User: Here is the target, bacterial rubrerythrin: MNNLSKAIKTAIKLEEDGMDFYQKASEKTSHPFGKKMFLSFAEDEKRHLTILKEILSDLKFSDFDRFFEEKKPREKIKTIFGEVKSEIKERIAANSDELEALKIGMDMESKSVEFYQGAVEKTQDSHQKAFFNRLIDEEKEHYELLQNTRSYLKDSGEWFLWEEKALLDGG
And here is the starting design, an 82-residue minibinder: MSEEERRIRRTHRELERLLERYRRELERIAEEGEGAEERAERVYAEYVARRFAIGVDNDVRDDEAIDFWFRLFREYEAFLAR

Computed backbone of the complex, before any changes:
């Protein structure tokens, strides 16, 4: 019980750190899609933060599903790509700040996943396990999107219509 | 000076000391030669974890603390470029 409250407080700080990082990453990104992708991730971290703060106040996990969005991060990214696609008529060179932000985001997501996996292992409560696993799933999806984007940009050097590429690569 | 301002300044000093230690470790590795890239990667990963812990423990997320992530990665990239 004391350990659970400490874990939730730690999770709040992790999500706050991630939210602020993704906001900063968006400011360093010139490509419209990349900027909106980082902002979407910041929004996801903010939603996680809200959920965690509610749980901390009451330490109840029995009704957490109502706090998770219907759409997965990948689906939201596809929507964002569709919104900006018509505005982008030519390739835009990726800059070093953007590639750095993608890698750092991957590192932060990996650490967050490790933390939440540890929380799952330390609890016997099935509702708590389910909650932390939902967070793990979303953070892993952030990691995969960052990884695919970074891998593509490192290979091509340019932002372009990666929706087609992500579909071909199984994304 | 407010308690929050003291916490922020303390955190910034802690981050600068962390960066100094990190740079020294990378310099030692550069002098060793073979296997240096693998060791540097492990050091980078260790210092990512240390920065992560500072953010949790101190609850400071101002521009300098967030920019520190980029400083860690840039030093590692500079090492690889040698």
């Amino acid at each position: 019980m004391n350990n659970l409250s400490k874990a939730i407080k730690t999770a709040i700080k992790l999500e706050e750190d991630g939210m602020d990082f993704y906001q900063k990453a968006s400011e360093k990104t010139s490509h419209p899609f990349g900027k909106k992708m980082f902002l979407s991730f910041a929004e996801d971290e903010k939603r996680h933060l809200t959920i965690l703060k509610e749980i901390l106040s009451d330490l109840k996990f029995s009704d957490f599903d109502r706090f998770f969005e219907e759409k997965k991060p990948r689906e939201k990214i596809k929507t964002i790509f569709g919104e900006v696609k018509s505005e982008i008529k030519e390739r835009i060179a990726a800059n070093s700040d953007e590639l750095e932000a993608l890698k750092i985001g991957m590192d932060m997501e990996s650490k967050s996943v490790e933390f939440y996996q540890g929380a799952v292992e330390k609890t016997q409560d099935s509702h708590q396990k389910a909650f932390f696993n939902r967070l793990i799933d979303e953070e892993k999806e952030h990691y995969e999107l960052l990884q695919n984007t970074r891998s593509y940009l490192k290979d091509s050097g340019e932002w372009f219509l990666w929706e087609e590429k992500a579909l071909l690569d199984g994304g | 000076m407010s308690e929050e301002e003291r916490r922020i300044r303390r955190t910034h000093r802690e981050l600068e000391r962390l960066l100094e230690r990190y740079r020294r470790e990378l310099e030692r590795i550069a002098e060793e030669g073979e296997g240096a890239e693998e060791r540097a990667e492990r050091v980078y990963a260790e210092y990512v974890a240390r920065r992560f812990a500072i953010g949790v423990d101190n609850d400071v997320r101002d521009d300098e603390a967030i920019d520190f992530w980029f400083r860690l990665f840039r030093e590692y990239e500079a090492f690889l470029a040698r």
Where do they meet?

Reply: On a helical face of the target, where the nonpolar Leu14, Phe21, Ala101, Ile104 and Met108 lie among many charged residues. The binder's second helix brings Tyr44, Arg51 and Phe52, the following loop runs past target Lys13 and Glu16, and the third helix brings Ile66, Trp69, Phe70 and Phe73. All the structures and binding outcomes here come from computation, not measurement.

User: What does Arg61→Tyr + Phe70→Glu + Phe73→Gln do to the binder?

Reply: It is predicted to be damaging, so the starting design remains the reference. Loop residue Arg61 forms salt bridges with target Glu16 and Asp20, while Phe70 and Phe73 both rest against target Ile104. The candidate cannot be placed reliably. Losing a positive charge and making both rings polar could each contribute.

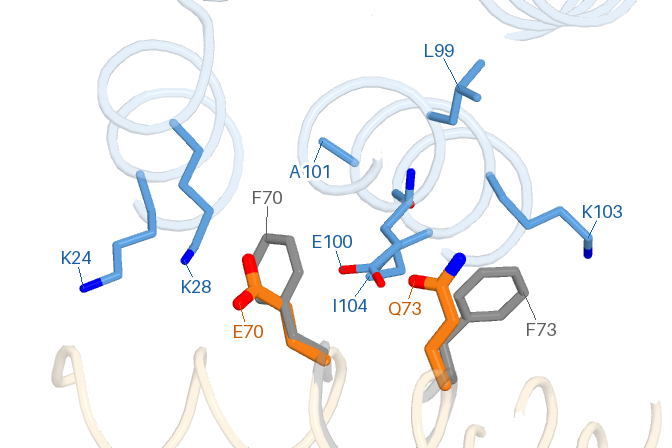
Phe70→Glu and Phe73→Gln are overlaid on the earlier pose near target Lys28, Glu100 and Ile104, with old side chains gray, new ones orange and target residues blue. Each close-up shows one of several predicted models, with close polar atoms joined by dashes; the discussion ignores those that don't recur across predictions.

User: What about Glu34→Arg + Val43→Leu?

Reply: This pair is predicted to be advantageous and becomes the reference. Neither position, 34 in a loop or 43 in the second helix, touches the target consistently before or after. Elsewhere, binder Asp59 leaves target Lys13, and binder Glu77 is no longer near the like-charged target Glu100. The contacts offer no clear explanation for the gain.

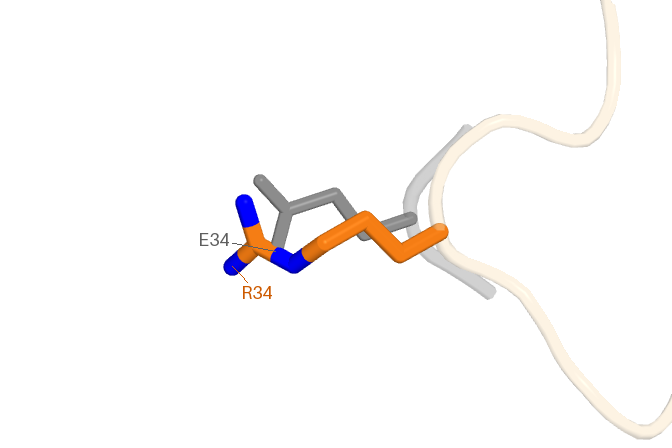
Glu34→Arg is shown, with no target residue near enough to draw.

User: And Phe70→Arg alone?

Reply: That mutation is predicted to be severely damaging. In the reference, the ring nestles among target Phe21, Ala101 and Ile104, flanked by Lys28 and Glu100. With arginine, no dependable pose emerges. This largely nonpolar patch probably suits a ring better than a charge that is costly to bury.

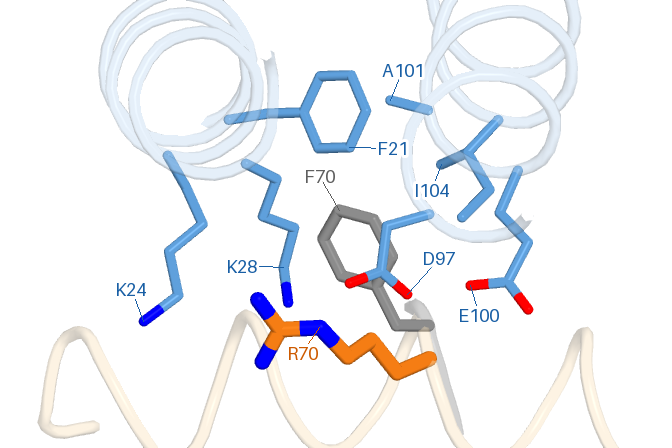
Phe70→Arg is overlaid on the earlier pose among target Phe21, Lys28, Glu100, Ala101 and Ile104.

User: How does Tyr44→Val + Trp69→Leu + Phe70→Glu fare?

Reply: It is predicted to be highly damaging. Tyr44 hydrogen-bonds to target Asp107, which valine's side chain cannot do. Trp69 covers target Ile104 and Met108, leucine offers less surface, and glutamate brings a charge to the Phe70 patch. The candidate's position is uncertain, and the blame cannot be divided.

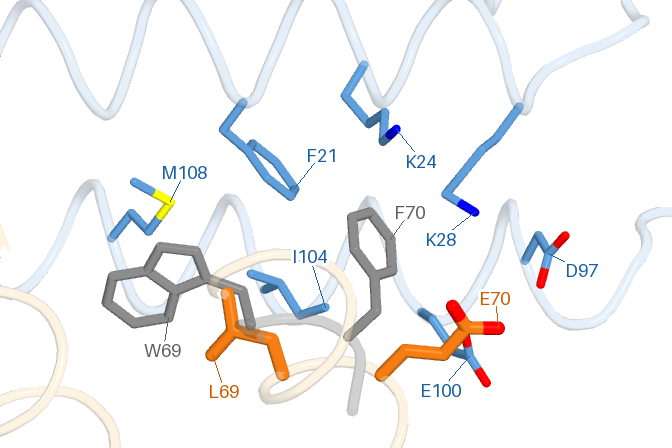
Phe70→Glu and Trp69→Leu are overlaid on the earlier pose near target Phe21, Ile104 and Met108.

User: What happens with Phe52→Val + Asn58→Glu + Asp67→Glu?

Reply: The combination is predicted to be strongly advantageous and is the new reference. Phe52 lies against target Leu14, whereas valine meets target Lys111. In the loop, Asn58 grazes target Lys13, and Glu58 has no lasting partner. On the third helix, Asp67 pairs with target Lys24, while the longer Glu67 reaches Lys28. That salt bridge may help, but this candidate cannot single it out.

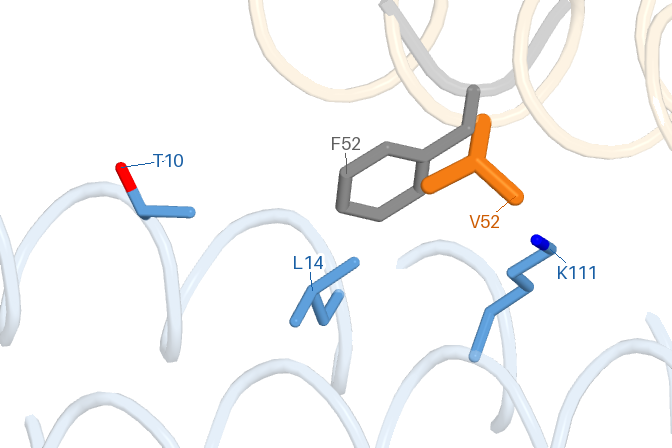
Phe52→Val is shown with target Thr10, Leu14 and Lys111.

User: And if that is followed by Val52→Phe?

Reply: Restoring the ring is predicted to be advantageous, and the reference now has Phe52 alongside Arg34, Leu43, Glu58 and Glu67. Valine reaches only target Lys111, while phenylalanine spans Leu14, Lys111 and Ser112, probably filling the space better. Binder Val56 also leaves target Thr10, settles against Glu16 and Asp17, and makes a backbone hydrogen bond with Lys13. Binder Arg61 loses its contact with Glu16. The previous gain therefore seems to come from Glu58, Glu67 or both.

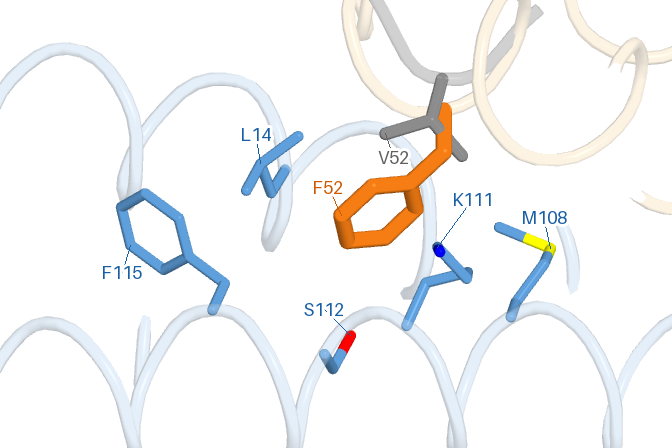
Val52→Phe is shown among target Leu14, Met108, Lys111, Ser112 and Phe115.

User: What comes of Arg51→Tyr + Glu67→Tyr + Phe70→Trp?

Reply: These mutations are predicted to be very damaging. The tyrosines remove the charges behind Arg51's salt bridge to target Asp17 and Glu67's to target Lys28. Tryptophan may also be too bulky for the Phe70 patch. No credible arrangement is found, so these explanations remain tentative.

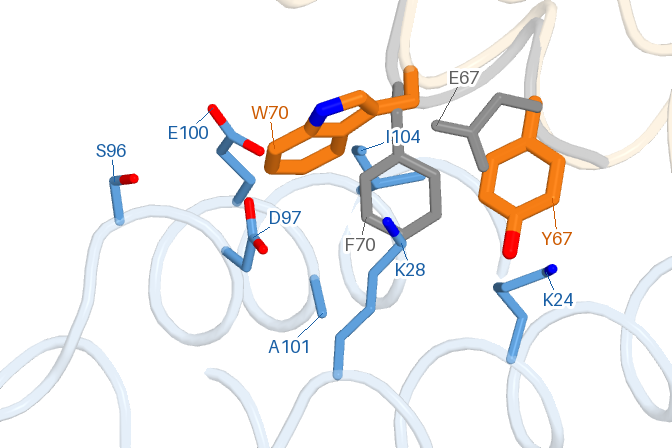
Phe70→Trp and Glu67→Tyr are overlaid on the earlier pose near target Lys24, Lys28, Glu100 and Ile104.

User: How about Arg61→Tyr + Glu67→Asp?

Reply: Together they are predicted to be severely damaging. Arg61 now only brushes target Asp20, while Glu67 pairs with target Lys28. The candidate has no trustworthy pose. Aspartate may fall short of that lysine, and tyrosine removes a positive charge beside an acidic stretch of the target.

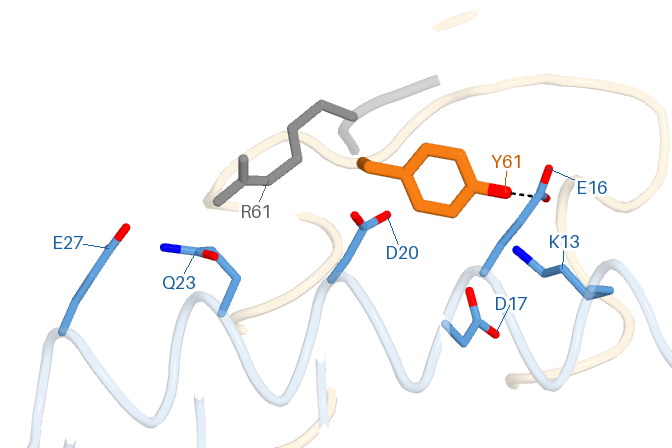
Arg61→Tyr is shown near target Glu16, Asp17, Asp20 and Gln23.

User: What does Asp57→Tyr + Trp69→Met give?

Reply: It is predicted to be highly damaging. The loop's Asp57 forms a salt bridge with target Lys13, while tyrosine finds no regular partner. Trp69 both hydrogen-bonds to target Asp17 and covers Ile104 and Met108. Methionine, lacking the broad ring and its NH, keeps only Ile104. Binder Asp59 picks up Lys13, apparently without making up for these losses or for Val56's lost backbone bond.

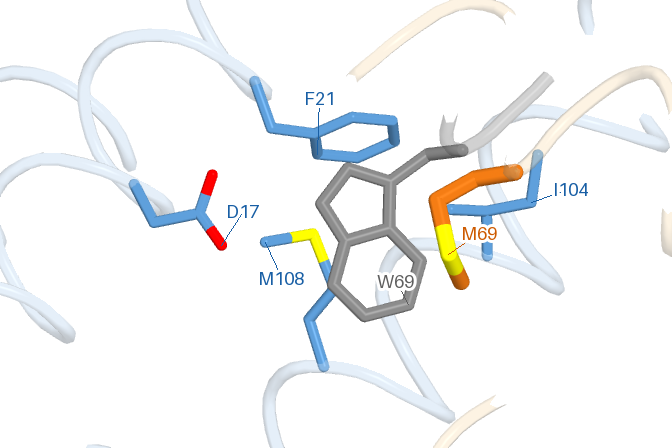
Trp69→Met is shown with target Asp17, Phe21, Ile104 and Met108.

User: And Asp57→Met + Arg61→Lys?

Reply: This candidate is also predicted to be very damaging. Methionine cannot keep the salt bridge to target Lys13, while Lys61 skims target Asp20 much as arginine does. Val56 loses its backbone bond and moves from target Glu16 and Asp17 toward Thr10. Both Asp57 replacements accompany such a shift, suggesting that the aspartate holds the loop in place, though neither is tested alone.

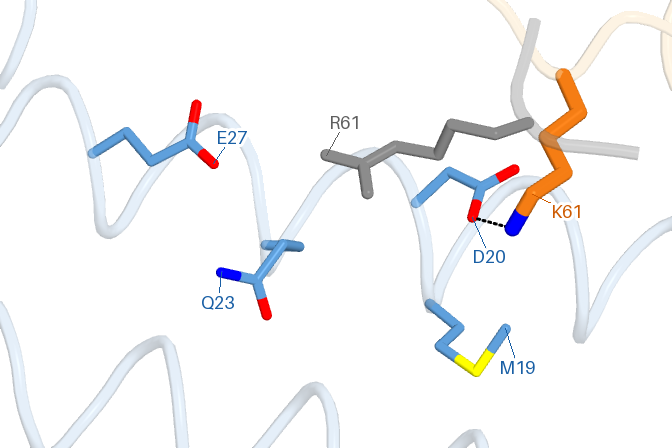
Arg61→Lys is shown near target Met19, Asp20, Gln23 and Glu27.

User: What is the effect of Tyr44→Gln + Glu67→Met?

Reply: The pair is predicted to be severely damaging. Glutamine can donate a hydrogen bond but may not reach target Asp107 as tyrosine does. Methionine has roughly glutamate's length without the charge for target Lys28. With the binder's placement unresolved, either loss could be responsible.

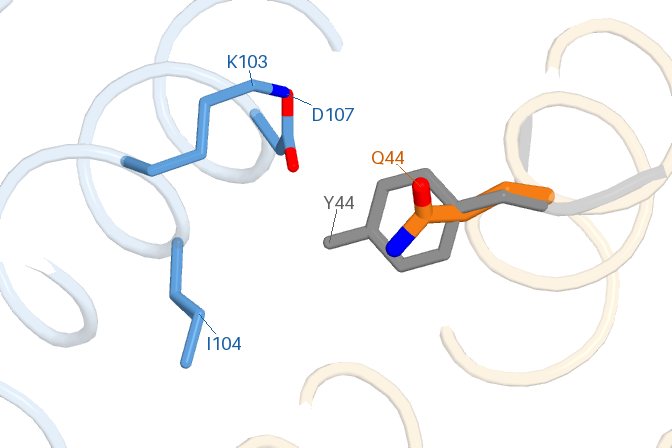
Tyr44→Gln is overlaid on the earlier pose near target Lys103, Ile104 and Asp107.

User: How does Gly55→Ala + Glu67→Asp + Phe73→Ser turn out?

Reply: It is predicted to be highly damaging. In the reference, loop residue Gly55 lightly touches target Lys13, Leu14 and Asp17, Glu67 holds Lys28, and Phe73 lies across Glu100, Lys103 and Ile104. None of the replacements keeps a stable contact. The binder shifts, and Tyr44 loses its bond to target Asp107. Shrinking Phe73 to a small polar residue plausibly contributes.

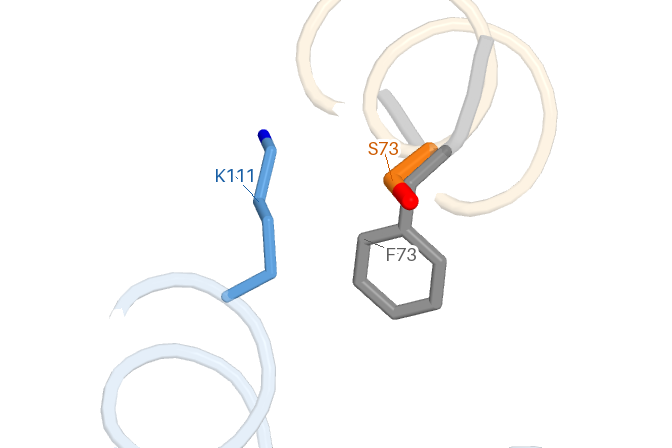
Phe73→Ser is shown with the old binder overlaid on the new pose and target Lys111 drawn.

User: What about Val48→Leu + Glu67→Thr + Phe70→Met?

Reply: These are predicted to be very damaging. Val48, on the second helix, sits at the edge of target Asp107 and Lys111. Threonine cannot form Glu67's salt bridge, and methionine is nonpolar but lacks Phe70's flat, rigid shape. No convincing pose results, so leucine's own effect is unknown.

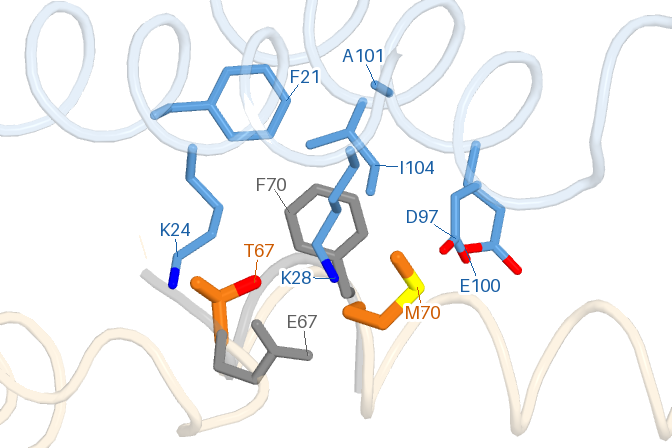
Phe70→Met and Glu67→Thr are overlaid on the earlier pose near target Phe21, Lys24, Lys28 and Ile104.

User: And Ala49→Asp + Gly55→Ile + Glu67→Asp?

Reply: This set is predicted to be damaging. On the second helix, Asp49 turns alanine's marginal contact with target Lys111 into a salt bridge. Ile55 presses against target Asp17, and Asp67 pairs with target Lys24 instead of Lys28. Meanwhile, Phe52 slides from target Lys111 and Ser112 toward Thr10 and Lys13, and Val56 loses its backbone bond. The new contacts seem to cost more than they add.

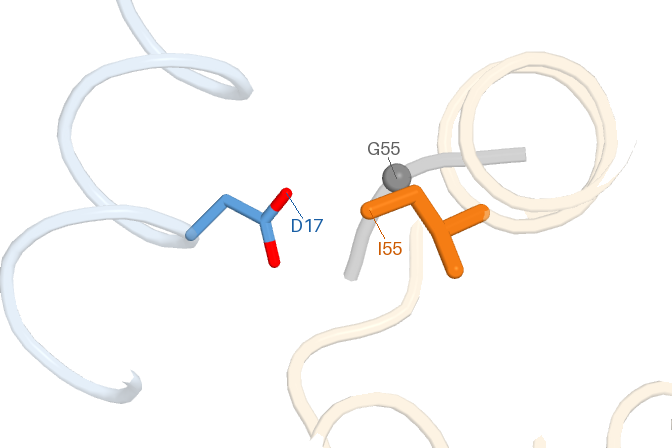
Gly55→Ile is shown beside target Asp17, with the old binder overlaid on the new pose.

User: What do Arg51→Lys + Phe52→Tyr + Arg61→His do?

Reply: Although fairly conservative, they are predicted to be severely damaging. Lys51 only grazes target Asp17, losing arginine's salt bridge. Tyr52 keeps target Leu14 and Lys111 but not Ser112. His61, in place of a faint contact with target Asp20, lies against Glu16 and hydrogen-bonds to Asp17, while Val56 loses both those residues and its backbone bond. Keeping the charge at 51 may be insufficient without arginine's reach and shape.

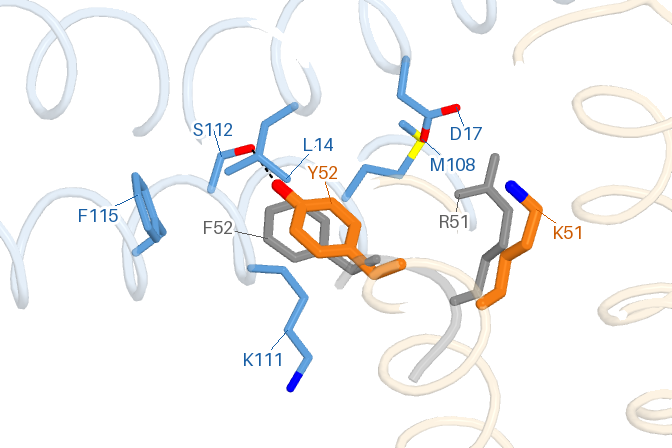
Phe52→Tyr and Arg51→Lys are shown near target Leu14, Asp17, Lys111 and Ser112.

User: How does Glu58→Lys + Val60→Tyr + Phe70→Tyr compare?

Reply: It is predicted to be highly damaging. In the reference, Glu58 rests against target Ile12 and Lys53, so a lysine there could be repelled. Its loop neighbor Val60 just reaches target Glu16 and Asp20 and becomes much bulkier, while Tyr70 adds a hydroxyl to a largely nonpolar patch. The candidate cannot be positioned with confidence, leaving the cause open.

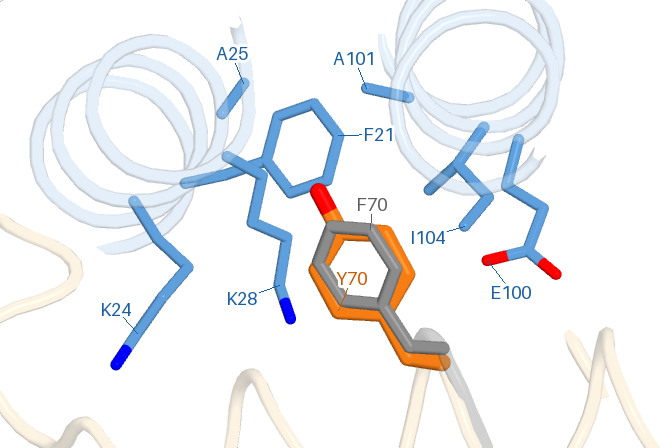
Phe70→Tyr is overlaid on the earlier pose among target Phe21, Ala25, Lys28, Ala101 and Ile104.

User: Which design comes out best overall?

Reply: The one carrying Glu34→Arg + Val43→Leu + Asn58→Glu + Asp67→Glu, with Phe52 restored. It is predicted to bind far better than the start, with a confidently modelled interface.
Its sequence is: MSEEERRIRRTHRELERLLERYRRELERIAEEGRGAEERAERLYAEYVARRFAIGVDEDVRDDEAIEFWFRLFREYEAFLAR

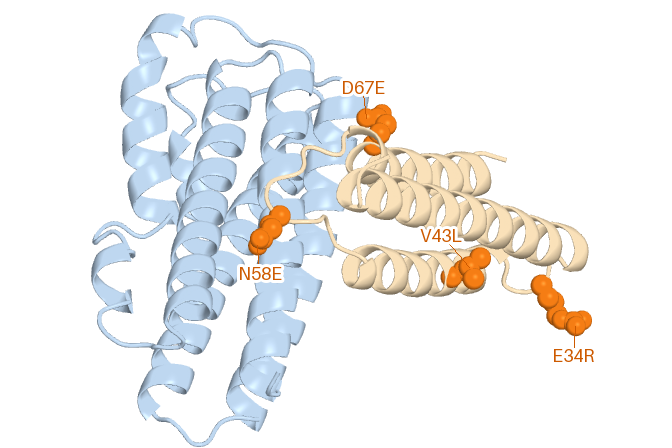
The final complex is shown with the target pale blue, the binder pale orange and side chains that differ from the start as orange spheres.

User: So what does this target want from a binder?

Reply: The predictions favor a nonpolar, largely aromatic center. Binder Phe70 sits among target Phe21, Ala101 and Ile104, supported by Ile66, Trp69 and Phe73, while Phe52 covers target Leu14 and Lys111. Single mutations support phenylalanine over arginine at 70 and over valine at 52. The other preferences are inferred from contacts and combined mutations.

Around that center, the predictions favor polar groups with suitable charge and reach: binder Tyr44 for target Asp107, Arg51 for Asp17, Asp57 for Lys13, Asp63 for Lys24, Glu67 for Lys28, and Arg74 for Asp97 and Glu100. They also favor a loop that keeps Val56's backbone bond to target Lys13, with Glu58 and Asp59 near target Lys53.

They weigh against placing charge at 70, shrinking the aromatic residues, shortening or neutralizing Glu67, and adding contacts that displace the loop. Even similar side chains deserve caution, since every candidate that replaces Phe70 is predicted to fare worse.